# Fitting a minibinder to a Viridibacillus DUF3168 protein

This site on a DUF3168 domain-containing protein from Viridibacillus poses a mixed chemical problem. Its strands and loops place aromatic rings, which favor burial, beside carboxylates and polar groups, which need hydrogen-bond partners once water is displaced. Every structure and binding effect here is inferred by computation rather than observed.

Target sequence: MAYELPFLDLQIAIIKKLKSDPALMAKAKGVFDAVQKNQAFPYITVGEPFSMPFDTKHSTGEELNLTIHVWSQYNGKREAYELLSMCQSQLMHRGYDVTGFKIESIVRKGTQVFDDVDASTKHGVLNMKYTITNK

Starting minibinder: GSEREFYLPFYPRGGKQVVLDEEEIKELAKTSPDEFVEKKIEQLKEAGLKLYVPFFPEPLDLRKASEEELRQVKEIMRQFVEREKRRLQ

Folding the sequences together gives this model.
């Protein structure tokens, strides 16, 4: 069994979970695992999962971290914060479409919005930690 | 064409996600993940980029990063590099 299957399935499940919120999709131009050329703002990308150096591996499961990114060109940080808040709300609710593993816990680790050097773009991040177990 | 791009989980300030170009992908196939990570870190330092690294409170200047910060960045990068190297087999 390939090591990468749980990571890919988790990332896919997160993308589907975000896309299932009509309010979010009315505001964001899309939710992607990779940025397309000329992607219209605002949009959301979902990073691949990874372990942090201090994460512990439990006999029942694995802790996985990832970051949700929002990209906005609204004049100000409001749109980025609104999108992050909507992503956080959606991801903290149950109803993930997963197969082959179980999500035991979901922890929000924080949000930040950065100004880009280009002055017109805002980059928001939402850090999430998932605890998963094999079925 | 529409070849898959390989992304590292880092963003230079004011820029797009760090990505591996075709030459880097070919090099990755020929080198160990550890050697690749060390070379990539030096390239990023020489480029003078500040990186948005997951869970770090501020963008990281690799030239000024502490030994612990570098260790964490390398560990995150190694996981992505190892994953991508397996996919190239």
């Amino acid at each position: 069994m390939a090591y990468e299957l749980p990571f890919l399935d988790l990332q896919i499940a997160i993308i589907k979970k975000l896309k299932s919120d009509p309010a979010l999709m009315a505001k964001a131009k899309g939710v992607f695992d990779a940025v397309q050329k000329n992607q219209a703002f605002p949009y959301i990308t979902v990073g691949e999962p990874f372990s942090m150096p201090f994460d512990t591996k439990h006999s029942t499961g694995e802790e996985l971290n990832l970051t949700i990114h929002v990209w906005s060109q609204y004049n100000g940080k409001r749109e980025a914060y609104e999108l992050l808040s909507m992503c956080q709300s959606q991801l903290m609710h149950r109803g993930y479409d997963v197969t082959g593993f179980k999500i035991e816990s979901i922890v929000r680790k924080g949000t930040q919005v950065f100004d880009d050097v280009d002055a017109s773009t805002k980059h928001g991040v939402l850090n999430m930690k998932y605890t998963i177990t094999n079925k | 064409g529409s070849e898959r791009e390989f992304y590292l989980p880092f963003y230079p300030r004011g820029g797009k996600q760090v990505v591996l170009d075709e030459e880097e992908i070919k090099e990755l196939a020929k080198t160990s993940p550890d050697e690749f990570v060390e070379k990539k870190i030096e390239q990023l330092k020489e480029a003078g980029l500040k990186l948005y690294v997951p869970f770090f409170p501020e963008p990281l200047d690799l030239r000024k990063a502490s030994e612990e910060e570098l260790r964490q960045v390398k560990e995150i990068m190694r996981q992505f590099v190892e994953r991508e190297k397996r996919r190239l087999q």

The binder meets the target through its third helix and loops around positions 11–14 and 52–57. Each mutant is built on and compared with the parent, the best design so far.

## The loops and helix 3

The first mutant swaps Gly15 to Arg, Phe55 to Gly and Pro57 to Tyr. Its predicted affinity seems lower than the parent's. No reliable pose emerges. Losing the ring that lay against target Phe50, Met52 and Asn127 might matter, but the swaps cannot be separated.

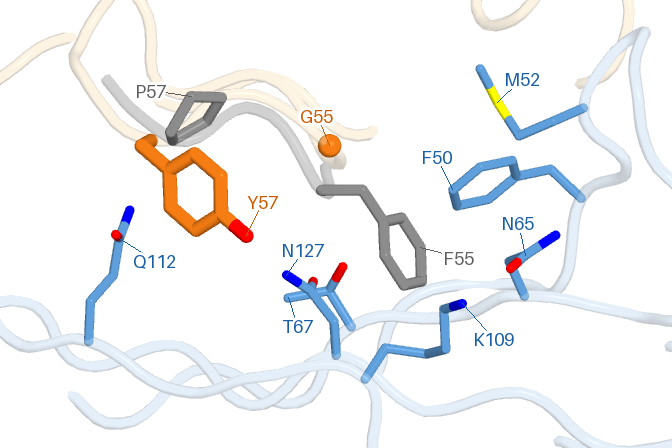
Phe55 to Gly and Pro57 to Tyr near target Phe50, Gln112 and Asn127, with old side chains gray, new ones orange and target residues blue. These views use one predicted model apiece and draw its polar contacts as dashes; a bond that most other predictions lack is treated as absent in the text.

With Gly14 to Tyr and Arg83 to Trp, the mutant is expected to bind more weakly, and its placement is uncertain. The parent's Arg83 touches target Phe7, forms a salt bridge with Glu48 and hydrogen-bonds to the Pro49 backbone. Tryptophan cannot supply that charge, though tyrosine could also disturb Gly14's backbone bond to target Asp116.

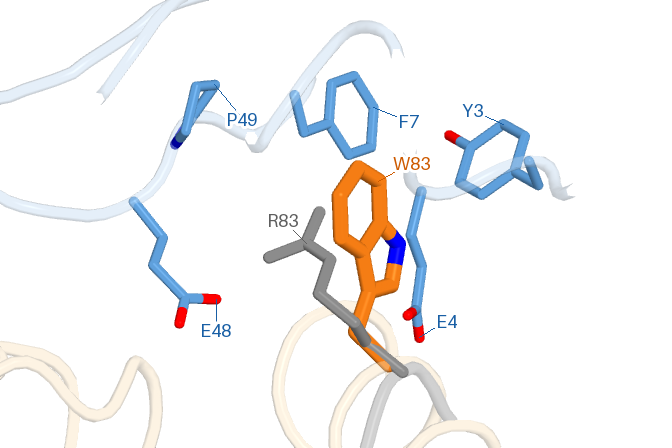
Arg83 to Trp, overlaid on the parent's pose, near target Phe7, Glu48 and Pro49.

Swapping Pro12 to Val, Pro57 to Tyr and Glu84 to Arg makes a stronger predicted binder. The contacts do not explain it: positions 12 and 84 make no lasting contact, and Tyr57 keeps proline's backbone bond to target Gln112. All three swaps carry forward.

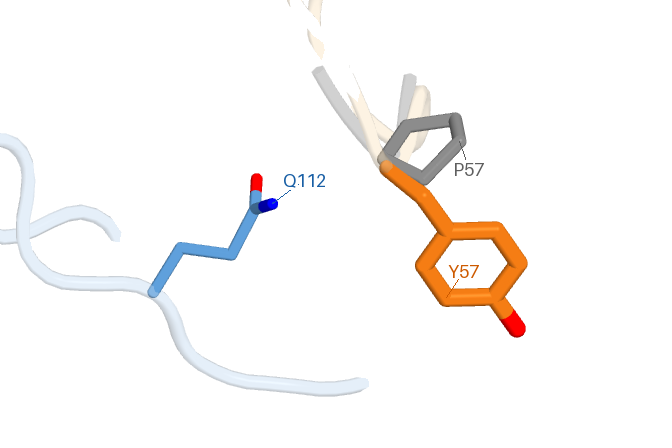
Pro57 to Tyr beside target Gln112.

For Phe55 to Ser, Gln72 to Tyr and Arg87 to Tyr, the calculation gives a loss in affinity. Serine gives up the phenylalanine's packing and only grazes target Asn127, while Tyr87 forfeits a salt bridge to target Glu48. Binder Arg84 now pairs with that glutamate and Tyr72 rests on target Met52, apparently without making up the difference.

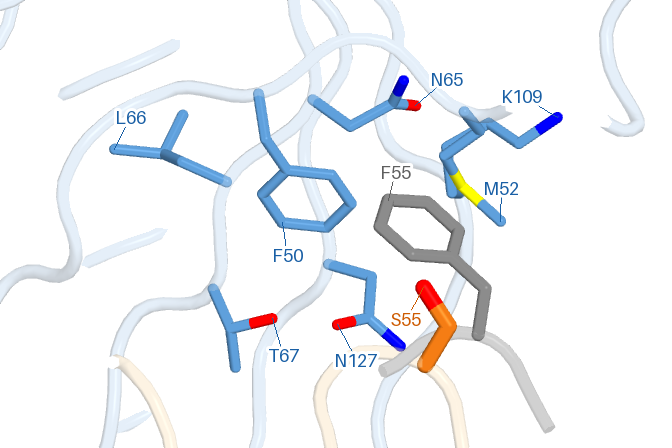
Phe55 to Ser near target Phe50, Lys109 and Asn127.

Next come Pro54 to Leu, Gln72 to Glu, Ile76 to Val and Arg83 to Leu. Modelled affinity falls far below the parent's, with no dependable pose. Besides removing Arg83's charge, this mutant alters the proline and isoleucine that flank target Phe50, so several losses could contribute.

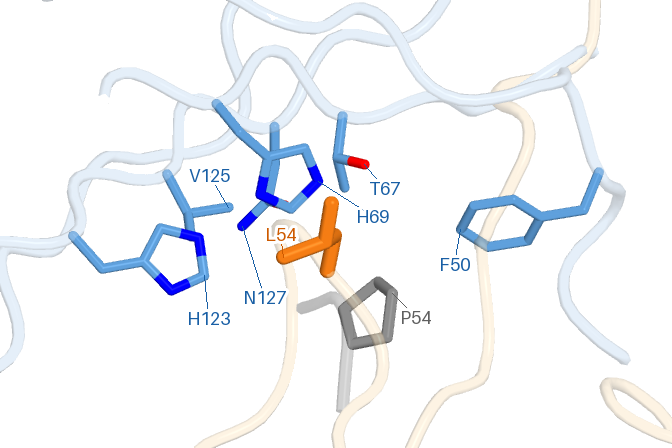
Pro54 to Leu, overlaid on the parent's pose, near target Phe50 and Thr67.

The mutant with Arg13 to Gly and Phe55 to Gly is expected to bind on par with the parent, which is retained. The pose shifts: Gly55 trades ring packing for backbone hydrogen bonds to target Thr67 and Asn127, and binder Tyr57 bonds to the backbone of target Lys109 and Gly110. These gains may offset lost packing on target Val117, Phe50 and Pro53, and binder Arg87's broken salt bridge.

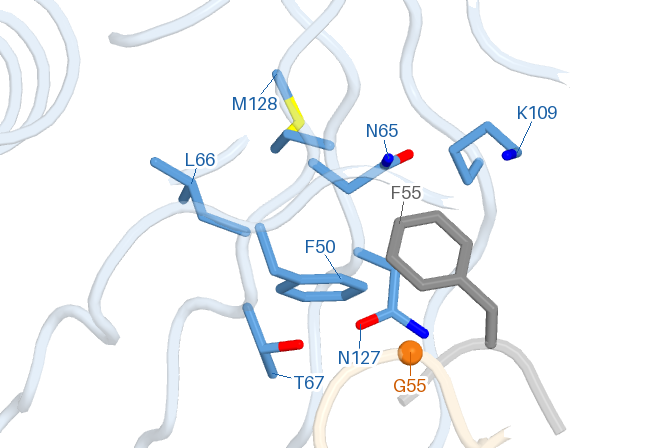
Phe55 to Gly near target Phe50, Thr67 and Asn127.

Pro54 to Val with Arg83 to Glu gives a much weaker predicted binder that cannot be placed with confidence. In the parent's pose, Glu83 would face target Glu48, turning attraction into repulsion. Valine also replaces the rigid proline lying against target Phe50 and Thr67.

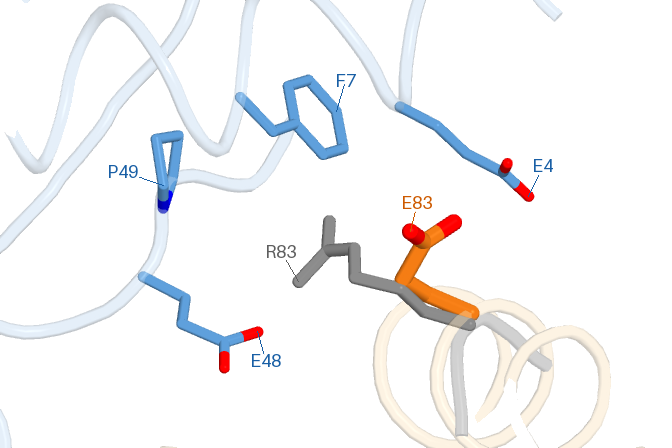
Arg83 to Glu, overlaid on the parent's pose, near target Phe7 and Glu48.

Tyr57 to Trp and Arg86 to Ser bring a large computed loss in affinity. Serine cannot reproduce arginine's salt bridge to target Glu4, and tryptophan may crowd the loop where it bonds to target Gln112. Without a credible pose, both explanations are conjecture.

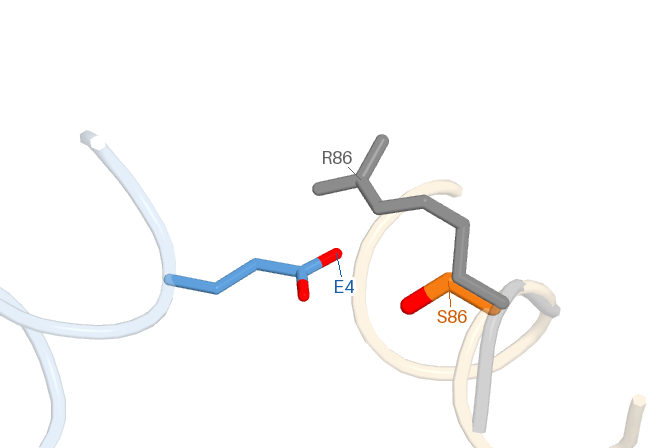
Arg86 to Ser, overlaid on the parent's pose, beside target Glu4.

After Gly14 to Glu, Phe56 to Asn and Arg83 to Glu, predicted affinity is far lower, again without a settled pose. Gly14 and Phe56 only brush the target in the parent. The new glutamates would sit near target Asp116 and Glu48, making charge repulsion a plausible cause.

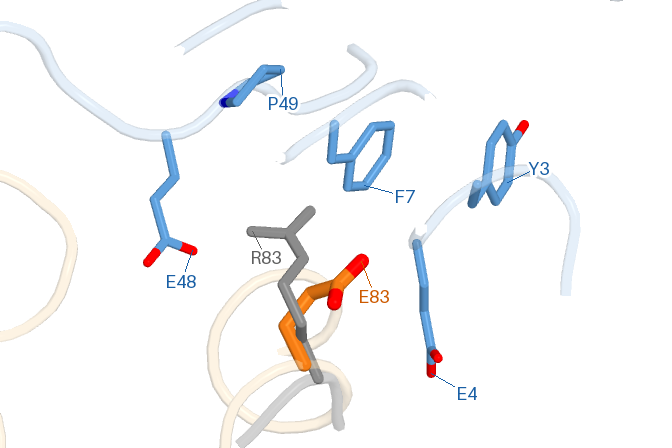
Arg83 to Glu, overlaid on the parent's pose, near target Glu4, Glu48 and Pro49.

## The loops along the target's strands

A mutant combining Pro9 to Tyr, Gly14 to Ser, Gly15 to Arg and Phe55 to Gly is expected to bind more strongly. The pose shifts, and Gly55 again makes backbone bonds to target Thr67 and Asn127, probably because glycine lets the chain approach closely. Where proline had no stable contact, Tyr9 lies against target Asp33 and Glu48 and bonds to the Asp33 backbone. Arg15 covers target Phe41 and Trp71, which suit its flat, cationic tip, and both it and Ser14 bond through their backbones to target Asp116.

All four swaps pass to the new parent. Arg15 and Gly55 also appear in the first mutant, so their value seems to depend on their surroundings.

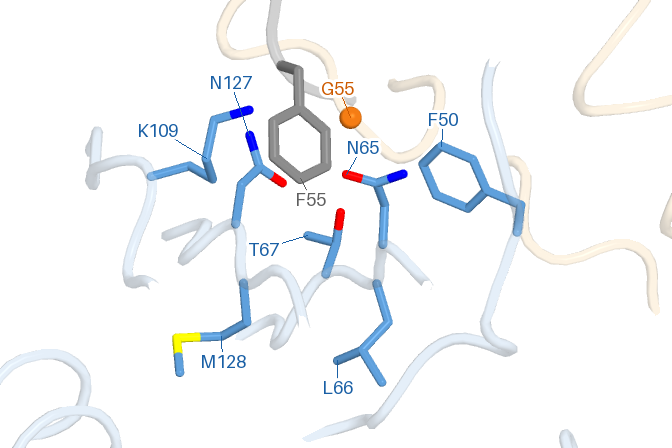
Phe55 to Gly near target Thr67, Lys109 and Asn127.

Arg13 to Asn, Tyr57 to Ala and Ile76 to Leu yield a far weaker modelled binder with no trustworthy pose. The parent's Arg13 pairs with target Asp116, Tyr57 spreads over target Gly110, Thr111, Gln112 and Asn127, and Ile76 meets target Phe50 and Met52. Shortening two side chains and reshaping the third may disturb all these patches at once.

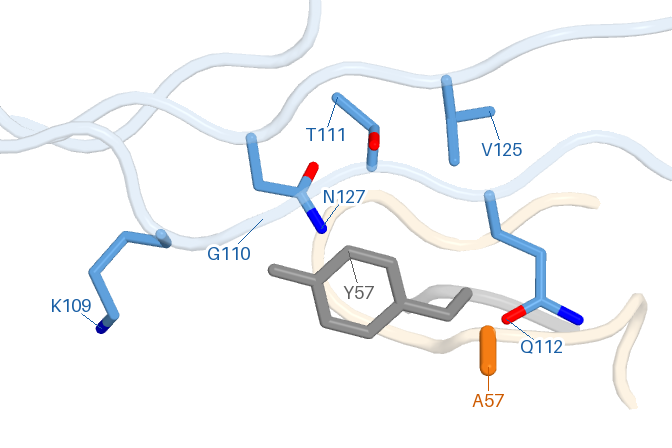
Tyr57 to Ala, overlaid on the parent's pose, near target Gly110, Gln112 and Asn127.

With Tyr9 to Leu, Arg15 to Gln and Tyr52 to Ile, the prediction is a loss in affinity. Leu9 lets go of target Asp33, and Gln15 still covers target Phe41 and Trp71 but loses the Asp116 bond. Ile52 keeps tyrosine's partners, target Phe114 and His123, while binder Tyr57 loses some of its own. Packing alone seems a poor substitute for the polar contacts.

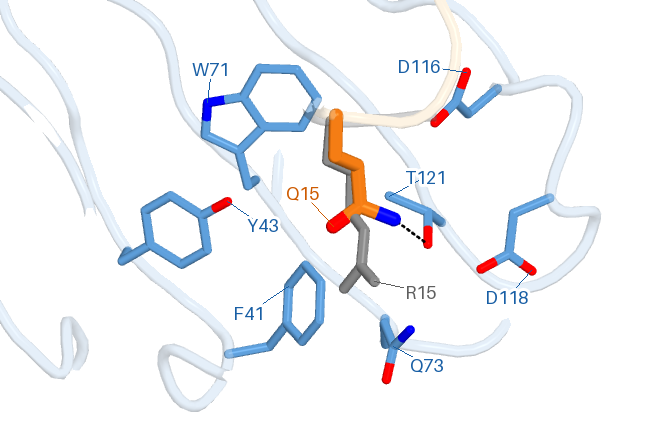
Arg15 to Gln near target Phe41, Trp71 and Asp116.

For Arg15 to Met, Gly55 to Ala and Arg86 to Phe, computed affinity appears far lower. Met15 holds none of arginine's contacts, and Ala55 loses the backbone bonds to target Thr67 and Asn127, suggesting that even a methyl group is unwelcome there. Phe86 gains only a contact with target Met1.

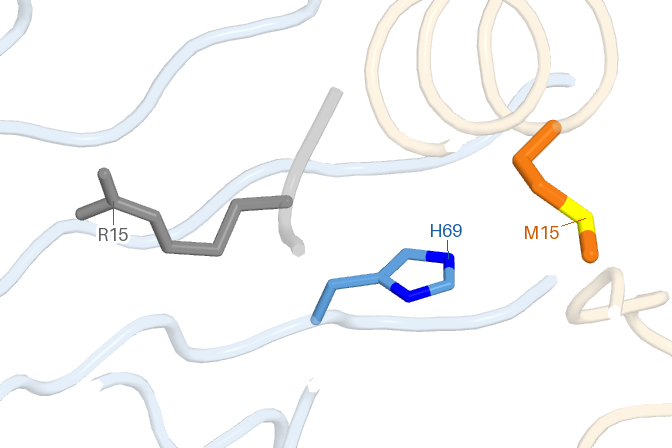
Arg15 to Met near target His69, with the parent overlaid on the mutant's pose.

The mutant with Tyr52 to Met and Tyr57 to Ile is expected to bind more tightly than the parent. The flexible methionine keeps target Phe114 and His123 and also reaches Val125. Ile57 sheds tyrosine's hydrogen bonds and touches only target Gly110, but binder Phe56 gains a backbone bond to target Asn127. A closer fit may outweigh the lost contacts, and both swaps are kept.

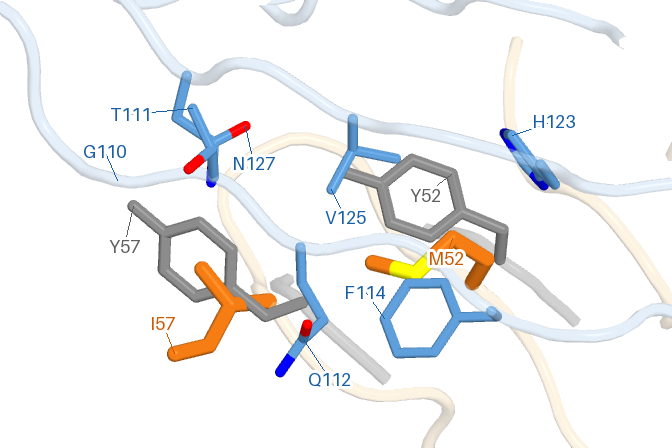
Tyr57 to Ile and Tyr52 to Met near target Gly110, Phe114, Val125 and Asn127.

Tyr11 to Phe, Ser14 to Thr, Arg15 to Phe and Arg86 to Gln make a much weaker predicted binder. Phe11 keeps target His69 and Trp71 but loses Val35 and His123, and Phe15 leaves target Phe41 and Trp71. Neither Thr14 nor Phe15 retains its backbone bond to target Asp116, so the loop appears to loosen. Position 86 has no lasting contact either way.

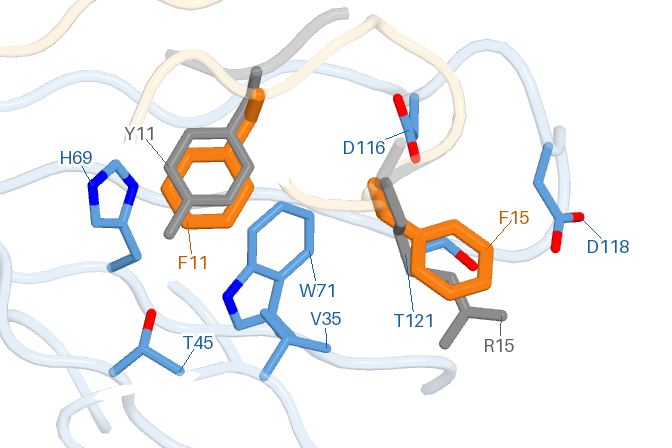
Arg15 to Phe and Tyr11 to Phe near target Val35, Trp71 and Asp116.

Arg13 to Tyr, Ile57 to Gln and Gln79 to Trp produce a large modelled loss in affinity and no convincing pose. The parent's Arg13 and Gln79 bond to the backbone of target Asp115 and Ser51, respectively, and bulky rings may not fit there. Gln57 also puts a polar group where isoleucine meets target Gly110.

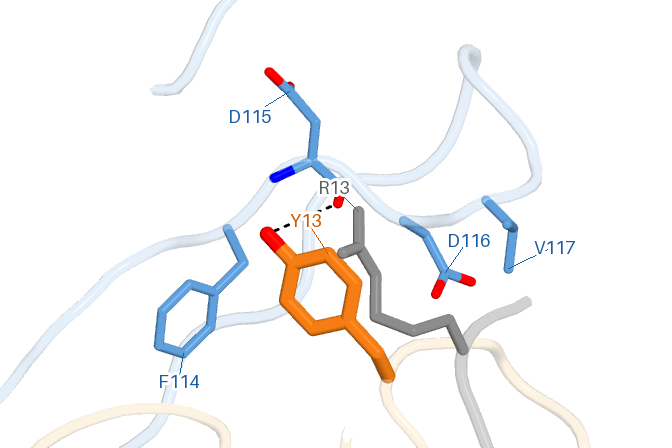
Arg13 to Tyr near target Asp115 and Val117.

## The whole interface

The best design is the mutant that introduces Met52 and Ile57. It also carries Tyr9, Val12, Ser14, Arg15, Gly55 and Arg84, has a confidently modelled interface, and is predicted to bind far better than the starting design.

Final sequence: GSEREFYLYFYVRSRKQVVLDEEEIKELAKTSPDEFVEKKIEQLKEAGLKLMVPGFIEPLDLRKASEEELRQVKEIMRQFVERRKRRLQ

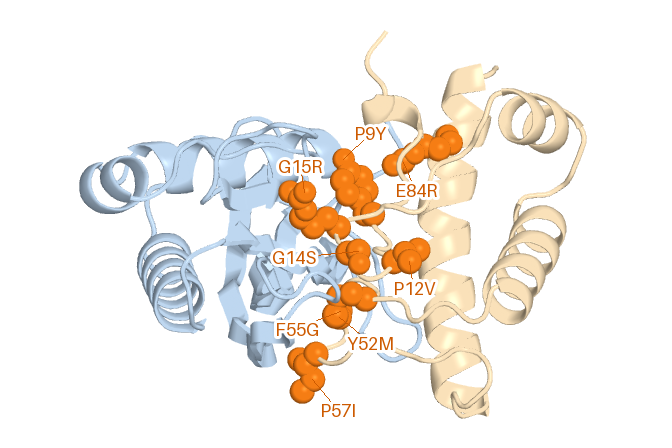
The final complex, with the target pale blue, the binder pale orange and side chains that differ from the start as orange spheres.

Since the swaps come in groups, individual preferences remain inferences. On helix 3, the predictions favor positive charge facing target Glu48, supplied by binder Arg83, Arg84 and Arg87. Every mutant that replaces Arg83 loses a reliable pose. Binder Pro54, Ile76, Gln79 and Phe80 provide the packing around target Phe50.

Along the strands, they favor glycine at binder position 55, whose backbone bonds to target Thr67 and Asn127, with moderately sized hydrophobic residues at 52 and 57. In the other loop, they favor tyrosines at 9 and 11, arginine at 13, a small serine at 14, and arginine at 15 over target Phe41 and Trp71.

They argue against acidic side chains near target Glu48 or Asp116, against even alanine at binder position 55 in this pose, and against trading the polar contacts of binder Tyr9 and Arg15 for hydrophobic bulk.